Biochemist: The target is a winged helix DNA-binding domain-containing protein from Actinomycetota: MTTEPTGSSTGDAAEHHPRHTLDEVIHSPVRLSVVAALSGVEKADFKTLRDTIELSDPTLSKQLTVLEAAGYVEISKERSGRRARTWVRLTGAGRAALGAHLDALRAIADLRLPPTSPPGA

The starting binder is a nanobody: QVQLQESGGGLVQAGGSLRLSCTTSGFTRPVYVMSWFRQAPGEEREFVGAIYLITDETDYADSVKGRFTISRDNAKNTFYLQMNSLKTEDTAVYYCAAGGPDDDDDVPYDAYSYWGQGTQVTVSS

The predicted pose of the binder on its target:
Amino acid sequence: MTTEPTGSSTGDAAEHHPRHTLDEVIHSPVRLSVVAALSGVEKADFKTLRDTIELSDPTLSKQLTVLEAAGYVEISKERSGRRARTWVRLTGAGRAALGAHLDALRAIADLRLPPTSPPGA
Amino acid sequence: QVQLQESGGGLVQAGGSLRLSCTTSGFTRPVYVMSWFRQAPGEEREFVGAIYLITDETDYADSVKGRFTISRDNAKNTFYLQMNSLKTEDTAVYYCAAGGPDDDDDVPYDAYSYWGQGTQVTVSS
Repeated sequence: MTTEPTGSSTGDAAEHHPRHTLDEVIHSPVRLSVVAALSGVEKADFKTLRDTIELSDPTLSKQLTVLEAAGYVEISKERSGRRARTWVRLTGAGRAALGAHLDALRAIADLRLPPTSPPGA
Repeated sequence: QVQLQESGGGLVQAGGSLRLSCTTSGFTRPVYVMSWFRQAPGEEREFVGAIYLITDETDYADSVKGRFTISRDNAKNTFYLQMNSLKTEDTAVYYCAAGGPDDDDDVPYDAYSYWGQGTQVTVSS
């Protein structure tokens, strides 16, 4: 049977179902929202990110701790006199992981069941 | 093995000051918050204050705002509670606690994974 056109170019993988490429760190409504917001900028200050995602300070701090441990964000602190400002940046690894995760989600959503056999006739 | 060890408690007269220390060791999971709690006999444990490690921002219970200050020294793996203008109502066992992220993103409040044994603070008039 020579090649039928397929909707997938991944043909030979040991598991073809795209859910296996989902990133468990990013597969969270809150962490996905954080990473996606960061992907559109070079960096964001903590308060702007908090307000954009509509989180409390403790919740955002918790989620950034998870993302930092995964290597997906970098935290830097900037002092101006007695004020401190916390900057959050998506790393190259974080950008790549987001892209792969979104591709996996699209592939899951696009997967179609094979057609049923027509009735005998 | 994770350990939190408080020290610096004692007896002090009203209006006086104390500094509590909490030395940390053995953490294998990320920590996002360090907090102080206190418990007087016959009462429920009460939040005193917290420091959030991403921002170094602090938050305090209304009953201690302006009198208590939380700080930390990363080089010594220690965080502190500076207690000034002490009142007899501050008498309690003081506990340090650390919160790590859990797997459950939907928990609306923090679950503190690690606790010290407590140190007694007694404020006499």

Where do they meet?

Structural biologist: Mainly along the target helix running from D57 to A69, with nearby F46, the strand residues I75, K77 and T86, and a patch around S28. The nanobody's CDR1 lies against the helix, CDR2 reaches between helix and strands, and the acidic CDR3 approaches target K62 and R31. Numbering is sequential along each chain, without an antibody scheme. All structures and binding outcomes here are predictions, with no affinity measurements behind them.

Biochemist: The first round makes P108T/D110S in CDR3. What happens?

Structural biologist: Predicted affinity increases, and this becomes the baseline, the design on which further mutations are made. Neither position touches the target consistently, before or after. Elsewhere, binder P101 and D103 gain backbone hydrogen bonds to target K62, while binder D102 loses its salt bridge to that lysine. Removing a proline and a charge may let the loop settle differently, but neither mutation can be credited alone.

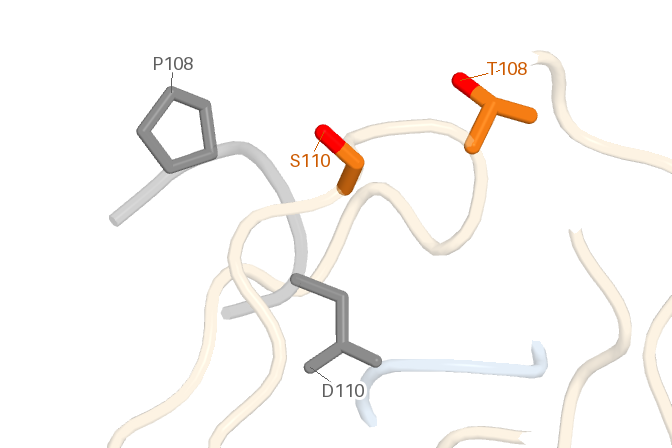
P108T/D110S with the old binder laid onto the new pose, old side chains gray and new ones orange; target residues, blue in close-ups, are too distant to appear here. Each close-up shows one of several predicted models, with close polar atoms joined by dashes; some don't hold up in repeat predictions, and the text doesn't count them.

Biochemist: What about Y32F/D105F, in CDR1 and CDR3?

Structural biologist: That pair is expected to hurt. Binder Y32 rests against target S61, K62 and T65, and phenylalanine keeps only the last two. In this baseline, binder D105 hydrogen-bonds to target T59 and pairs with the charge of K62. Phenylalanine can do neither and finds no lasting contact. Either loss could matter.

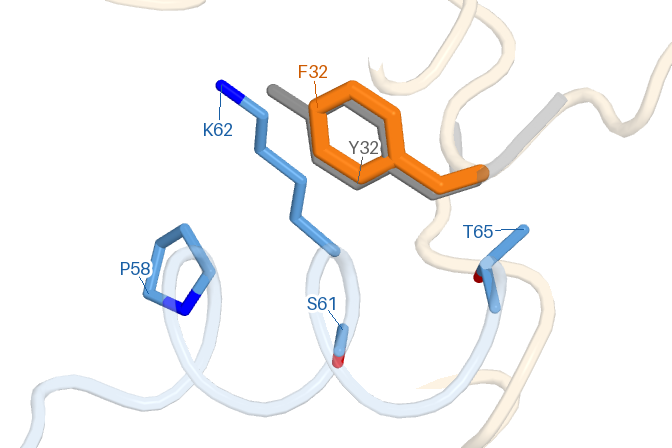
Y32F with target P58, S61, K62 and T65.

Biochemist: And I54T/G100F, in CDR2 and CDR3?

Structural biologist: The modelled interface deteriorates sharply, leaving no reliable placement for the binder. Its I54 normally nestles among target F46, S61, L64 and I75, a largely hydrophobic patch that smaller, polar threonine probably suits poorly. Binder G100 only grazes target K62, but a bulky ring there could disturb the loop.

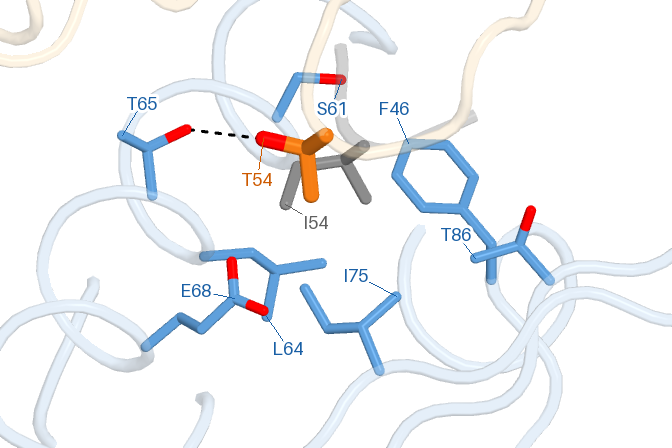
I54T with target residues including F46, S61, L64 and I75.

Biochemist: What does D56S do by itself in CDR2?

Structural biologist: Predicted affinity decreases greatly. Binder D56 forms a salt bridge with target K77, which neutral serine cannot replace. The variant's position is too uncertain to read new contacts, but this single mutation suggests that the charge matters, perhaps especially because the binder's positive R72 also lies near that lysine in the starting complex.

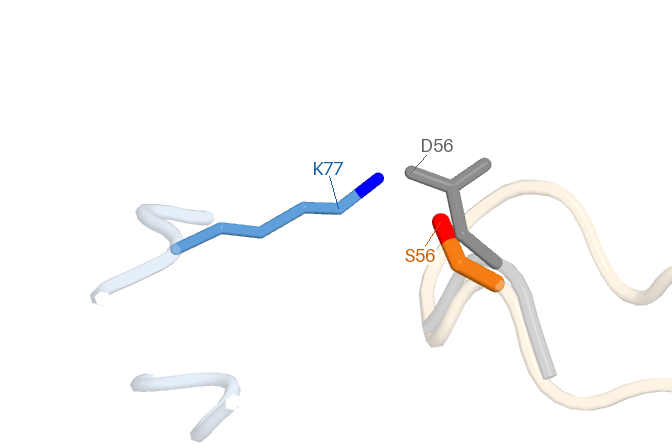
D56S beside target K77, with the variant laid onto the earlier pose.

Biochemist: How does Y32Q/D105N fare?

Structural biologist: It is expected to hurt badly, and no convincing complex emerges. Both replacements are polar, but glutamine lacks the ring that lies against target S61, K62 and T65, and asparagine lacks the charge that pairs with K62. Hydrogen-bonding ability alone seems insufficient at one or both positions.

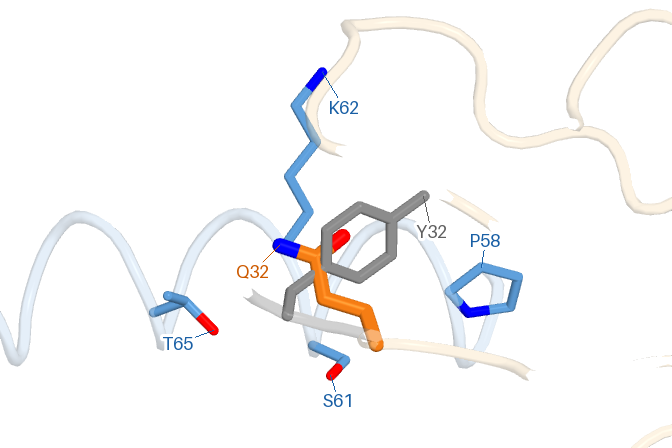
Y32Q with target P58, S61, K62 and T65.

Biochemist: Next is I54T/D105E.

Structural biologist: Predicted affinity decreases steeply, with no dependable pose. Threonine again puts a hydroxyl by target F46, L64 and I75. Glutamate keeps the charge of binder D105, though its extra length may spoil the fit to target T59 and K62. I54T is common to two large setbacks, but neither isolates it.

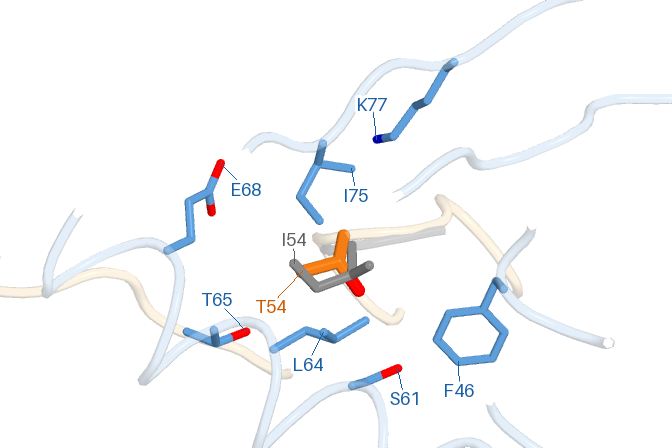
I54T laid onto the earlier pose, near target F46, S61, L64 and I75.

Biochemist: What comes of T55S/G100D, in CDR2 and CDR3?

Structural biologist: The modelled interface deteriorates, and the binder shifts. Its T55 touches target F46 and T86; serine keeps F46, loses T86 and hydrogen-bonds to target D57. The new binder D100 forms a salt bridge with target K62. Binder E57 also pairs with target R50, while binder Y52 and P101 gain packing against target D57 and P58, respectively.

Against that, binder P30 leaves target A69, binder I54 leaves target L64, and binder D103 loses its backbone bond to target K62. The new contacts apparently fail to repay what the shift costs.

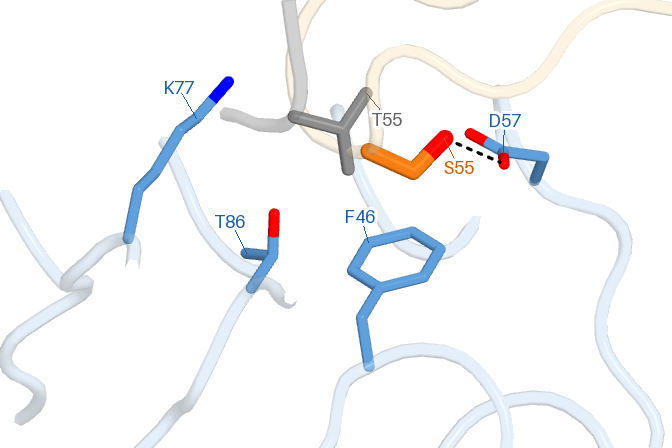
T55S with target F46, D57, K77 and T86.

Biochemist: And the round with I54D/G100E?

Structural biologist: A large decrease in predicted affinity follows, and the binder cannot be placed with confidence. Aspartate would bring a charge into the hydrophobic patch around target F46, which is usually costly. Glutamate at binder position 100 might look suited to nearby target K62, but it also removes glycine's flexibility in an already acidic loop.

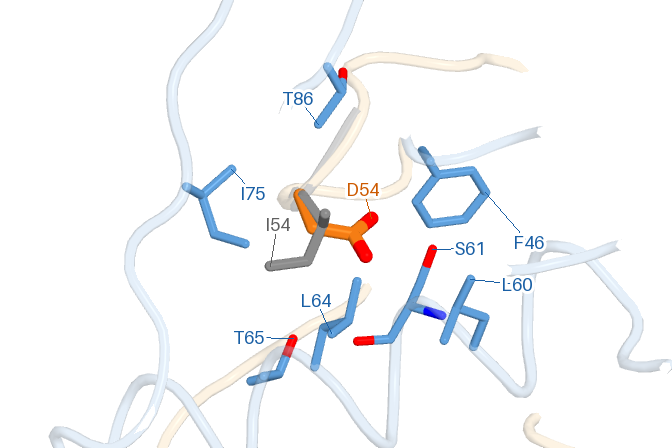
I54D laid onto the earlier pose, near target F46, L60, L64 and I75.

Biochemist: What about T55D/D105E?

Structural biologist: The modelled interface deteriorates severely. Without a trustworthy pose, I can only reason from the old contacts. Aspartate would put a charge where binder T55 meets target F46 and T86, and glutamate would lengthen a side chain that already reaches target T59 and K62.

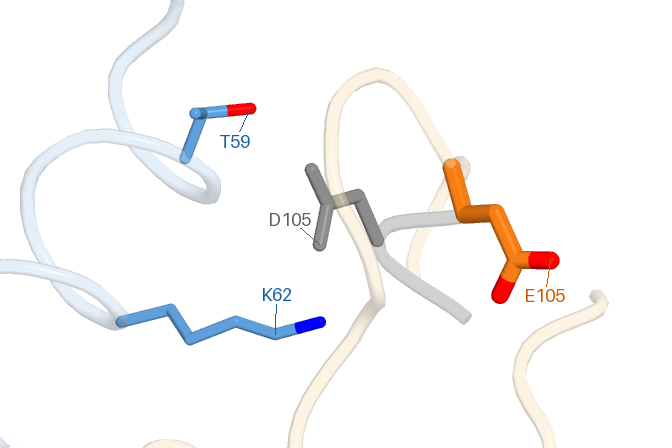
D105E laid onto the earlier pose, with target T59 and K62.

Biochemist: How does T55E/P101F compare with the baseline?

Structural biologist: It is expected to hurt greatly, and the binding geometry is unresolved. Again an acid would sit beside target F46. In CDR3, binder P101 touches target V66 and makes a backbone hydrogen bond to target K62. Phenylalanine adds bulk and releases proline's backbone constraint, which could upset both.

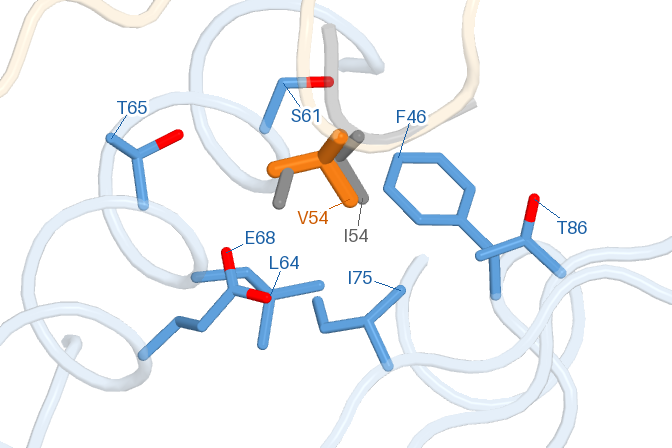
I54V with target F46, S61, L64, T65 and I75.

Biochemist: That is a pair of mutations. What about the single I54V?

Structural biologist: Predicted affinity decreases. Valine retains the contacts with target F46, S61, L64 and I75, and adds T65 and a backbone hydrogen bond to K77, so the contacts alone do not explain the result. Being one carbon smaller, it may fill the hydrophobic patch less snugly.

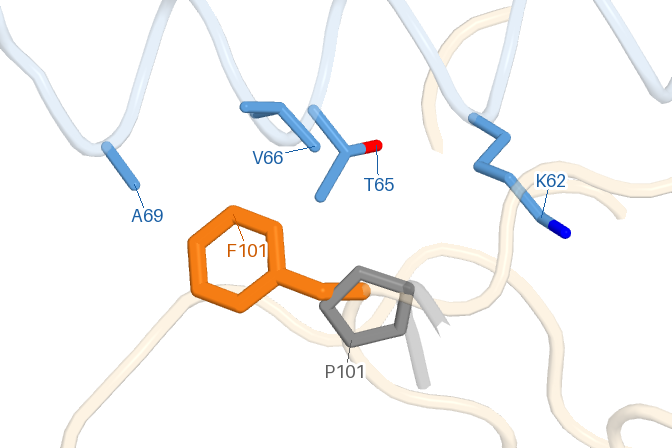
P101F laid onto the earlier pose, with target K62, T65, V66 and A69.

Biochemist: What happens with V31P/V33A in CDR1?

Structural biologist: Predicted affinity decreases sharply, and no clear pose remains. Binder V31 only brushes target T65, and binder V33 has no consistent partner, so direct contacts explain little. They flank binder Y32, however, and may support the loop shape that presents its ring.

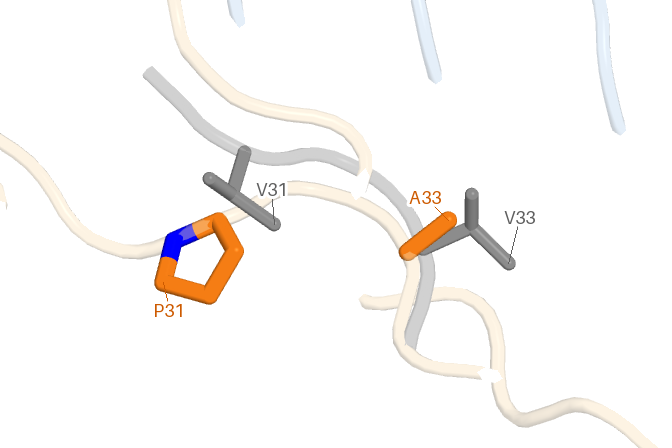
V31P/V33A laid onto the earlier pose, with no target residue close enough to draw.

Biochemist: And I54N/P101E?

Structural biologist: The modelled interface deteriorates drastically, with no credible arrangement of the partners. Both mutations replace nonpolar side chains with polar ones, one facing target F46, L64 and I75, the other target V66. Lost hydrophobic packing is a plausible cause, though their shares cannot be separated.

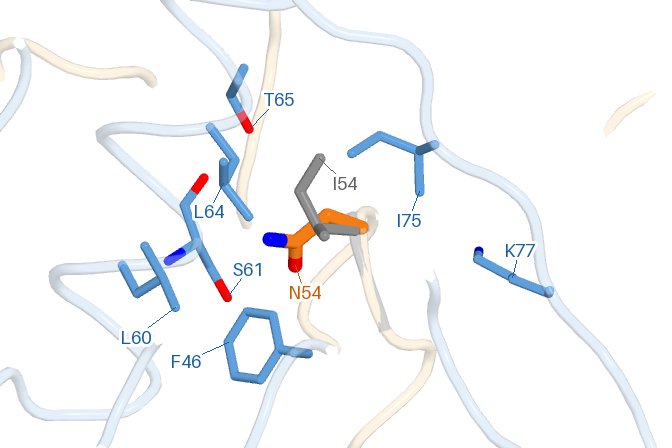
I54N laid onto the earlier pose, near target F46, S61, L64 and I75.

Biochemist: What does E57Y do in CDR2?

Structural biologist: It is expected to help, and joins P108T/D110S in the baseline. Binder E57 sits near target D57, two negative charges together. Tyrosine removes that pairing and lies against target D57 and P58, so both relieved repulsion and new packing probably contribute.

CDR3 adjusts too. Binder D102 regains its salt bridge to target K62, binder D104 replaces P101 and D103 in backbone bonding to that lysine, and binder D105 hydrogen-bonds to target S28.

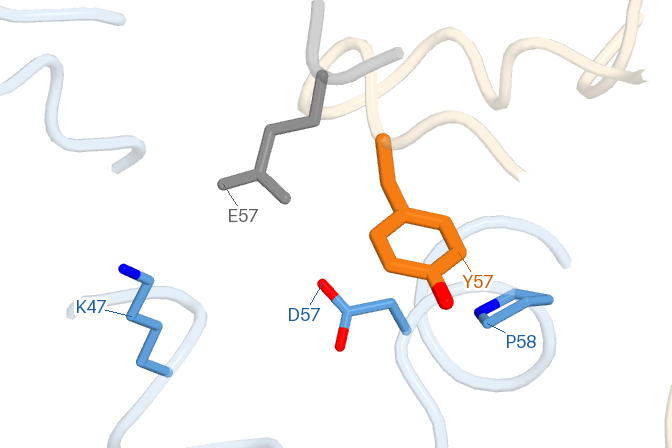
E57Y with target K47, D57 and P58.

Biochemist: From that baseline, how does D104Y fare in CDR3?

Structural biologist: Predicted affinity decreases. The backbone hydrogen bond to target K62 disappears, and tyrosine merely skims target S28 and R31. Neighbouring binder D105 also loses its hydrogen bond to target S28, its packing against V30 and its backbone bond to Q63. The larger residue seems to displace this stretch of loop.

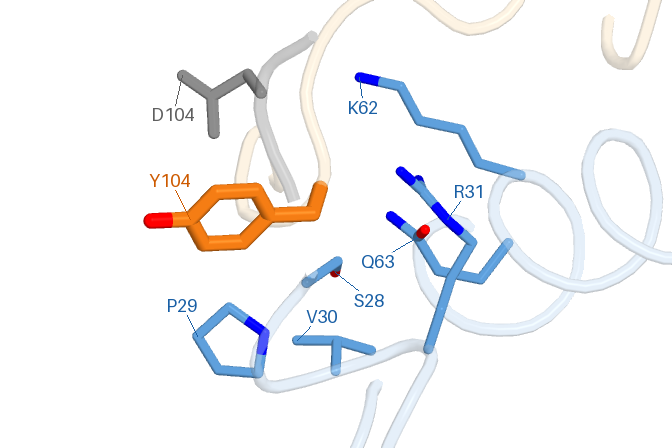
D104Y with target S28, P29, V30, R31, K62 and Q63.

Biochemist: And Y32F by itself?

Structural biologist: It is expected to hurt. Both rings rest against target K62 and T65, so the contacts offer no explanation. Only the hydroxyl is removed, which suggests that it contributes, perhaps by suiting these polar surroundings.

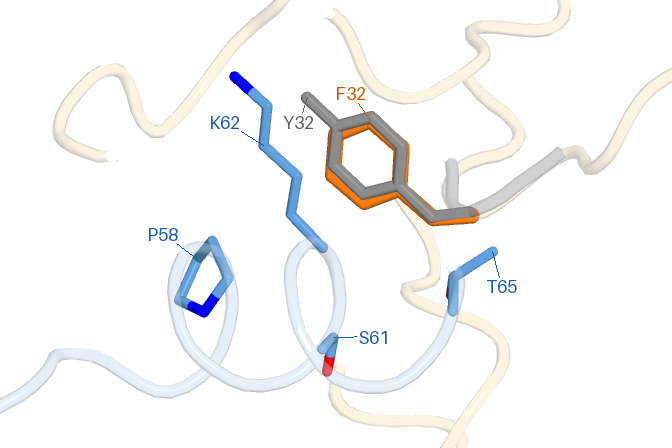
Y32F with target P58, S61, K62 and T65.

Biochemist: Which design comes out best overall?

Structural biologist: The one carrying E57Y/P108T/D110S. It is predicted to be far better than the start, although confidence in its interface is moderate. Its sequence is: QVQLQESGGGLVQAGGSLRLSCTTSGFTRPVYVMSWFRQAPGEEREFVGAIYLITDYTDYADSVKGRFTISRDNAKNTFYLQMNSLKTEDTAVYYCAAGGPDDDDDVTYSAYSYWGQGTQVTVSS

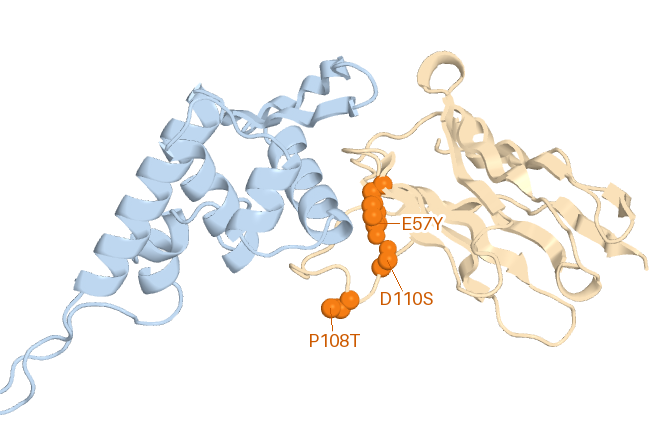
The whole final complex, target pale blue and binder pale orange, with side chains that differ from the start as orange spheres.

Biochemist: So what does this target want from a binder?

Structural biologist: The predictions favor isoleucine at binder position 54 against target F46, L64 and I75, where even valine falls short. They favor tyrosine at binder 57 against target D57 and P58, and tyrosine at binder 32 against target K62 and T65. Binder T55 and P101 supply packing worth keeping, though that evidence comes from paired mutations. Aspartate is preferred over serine at binder 56, even though its salt bridge to target K77 is not among the final contacts.

In CDR3, the predictions favor an acidic loop that engages target K62 through the charge of binder D102 and backbone bonds from D104 and D106, with binder D105 reaching target S28, V30 and Q63. Binder T108 and S110 together appear to help indirectly. They argue against polar substitutions in the hydrophobic patch, an acid facing target D57, bulky rings at binder 104 or 105, and disturbing the valines around binder Y32.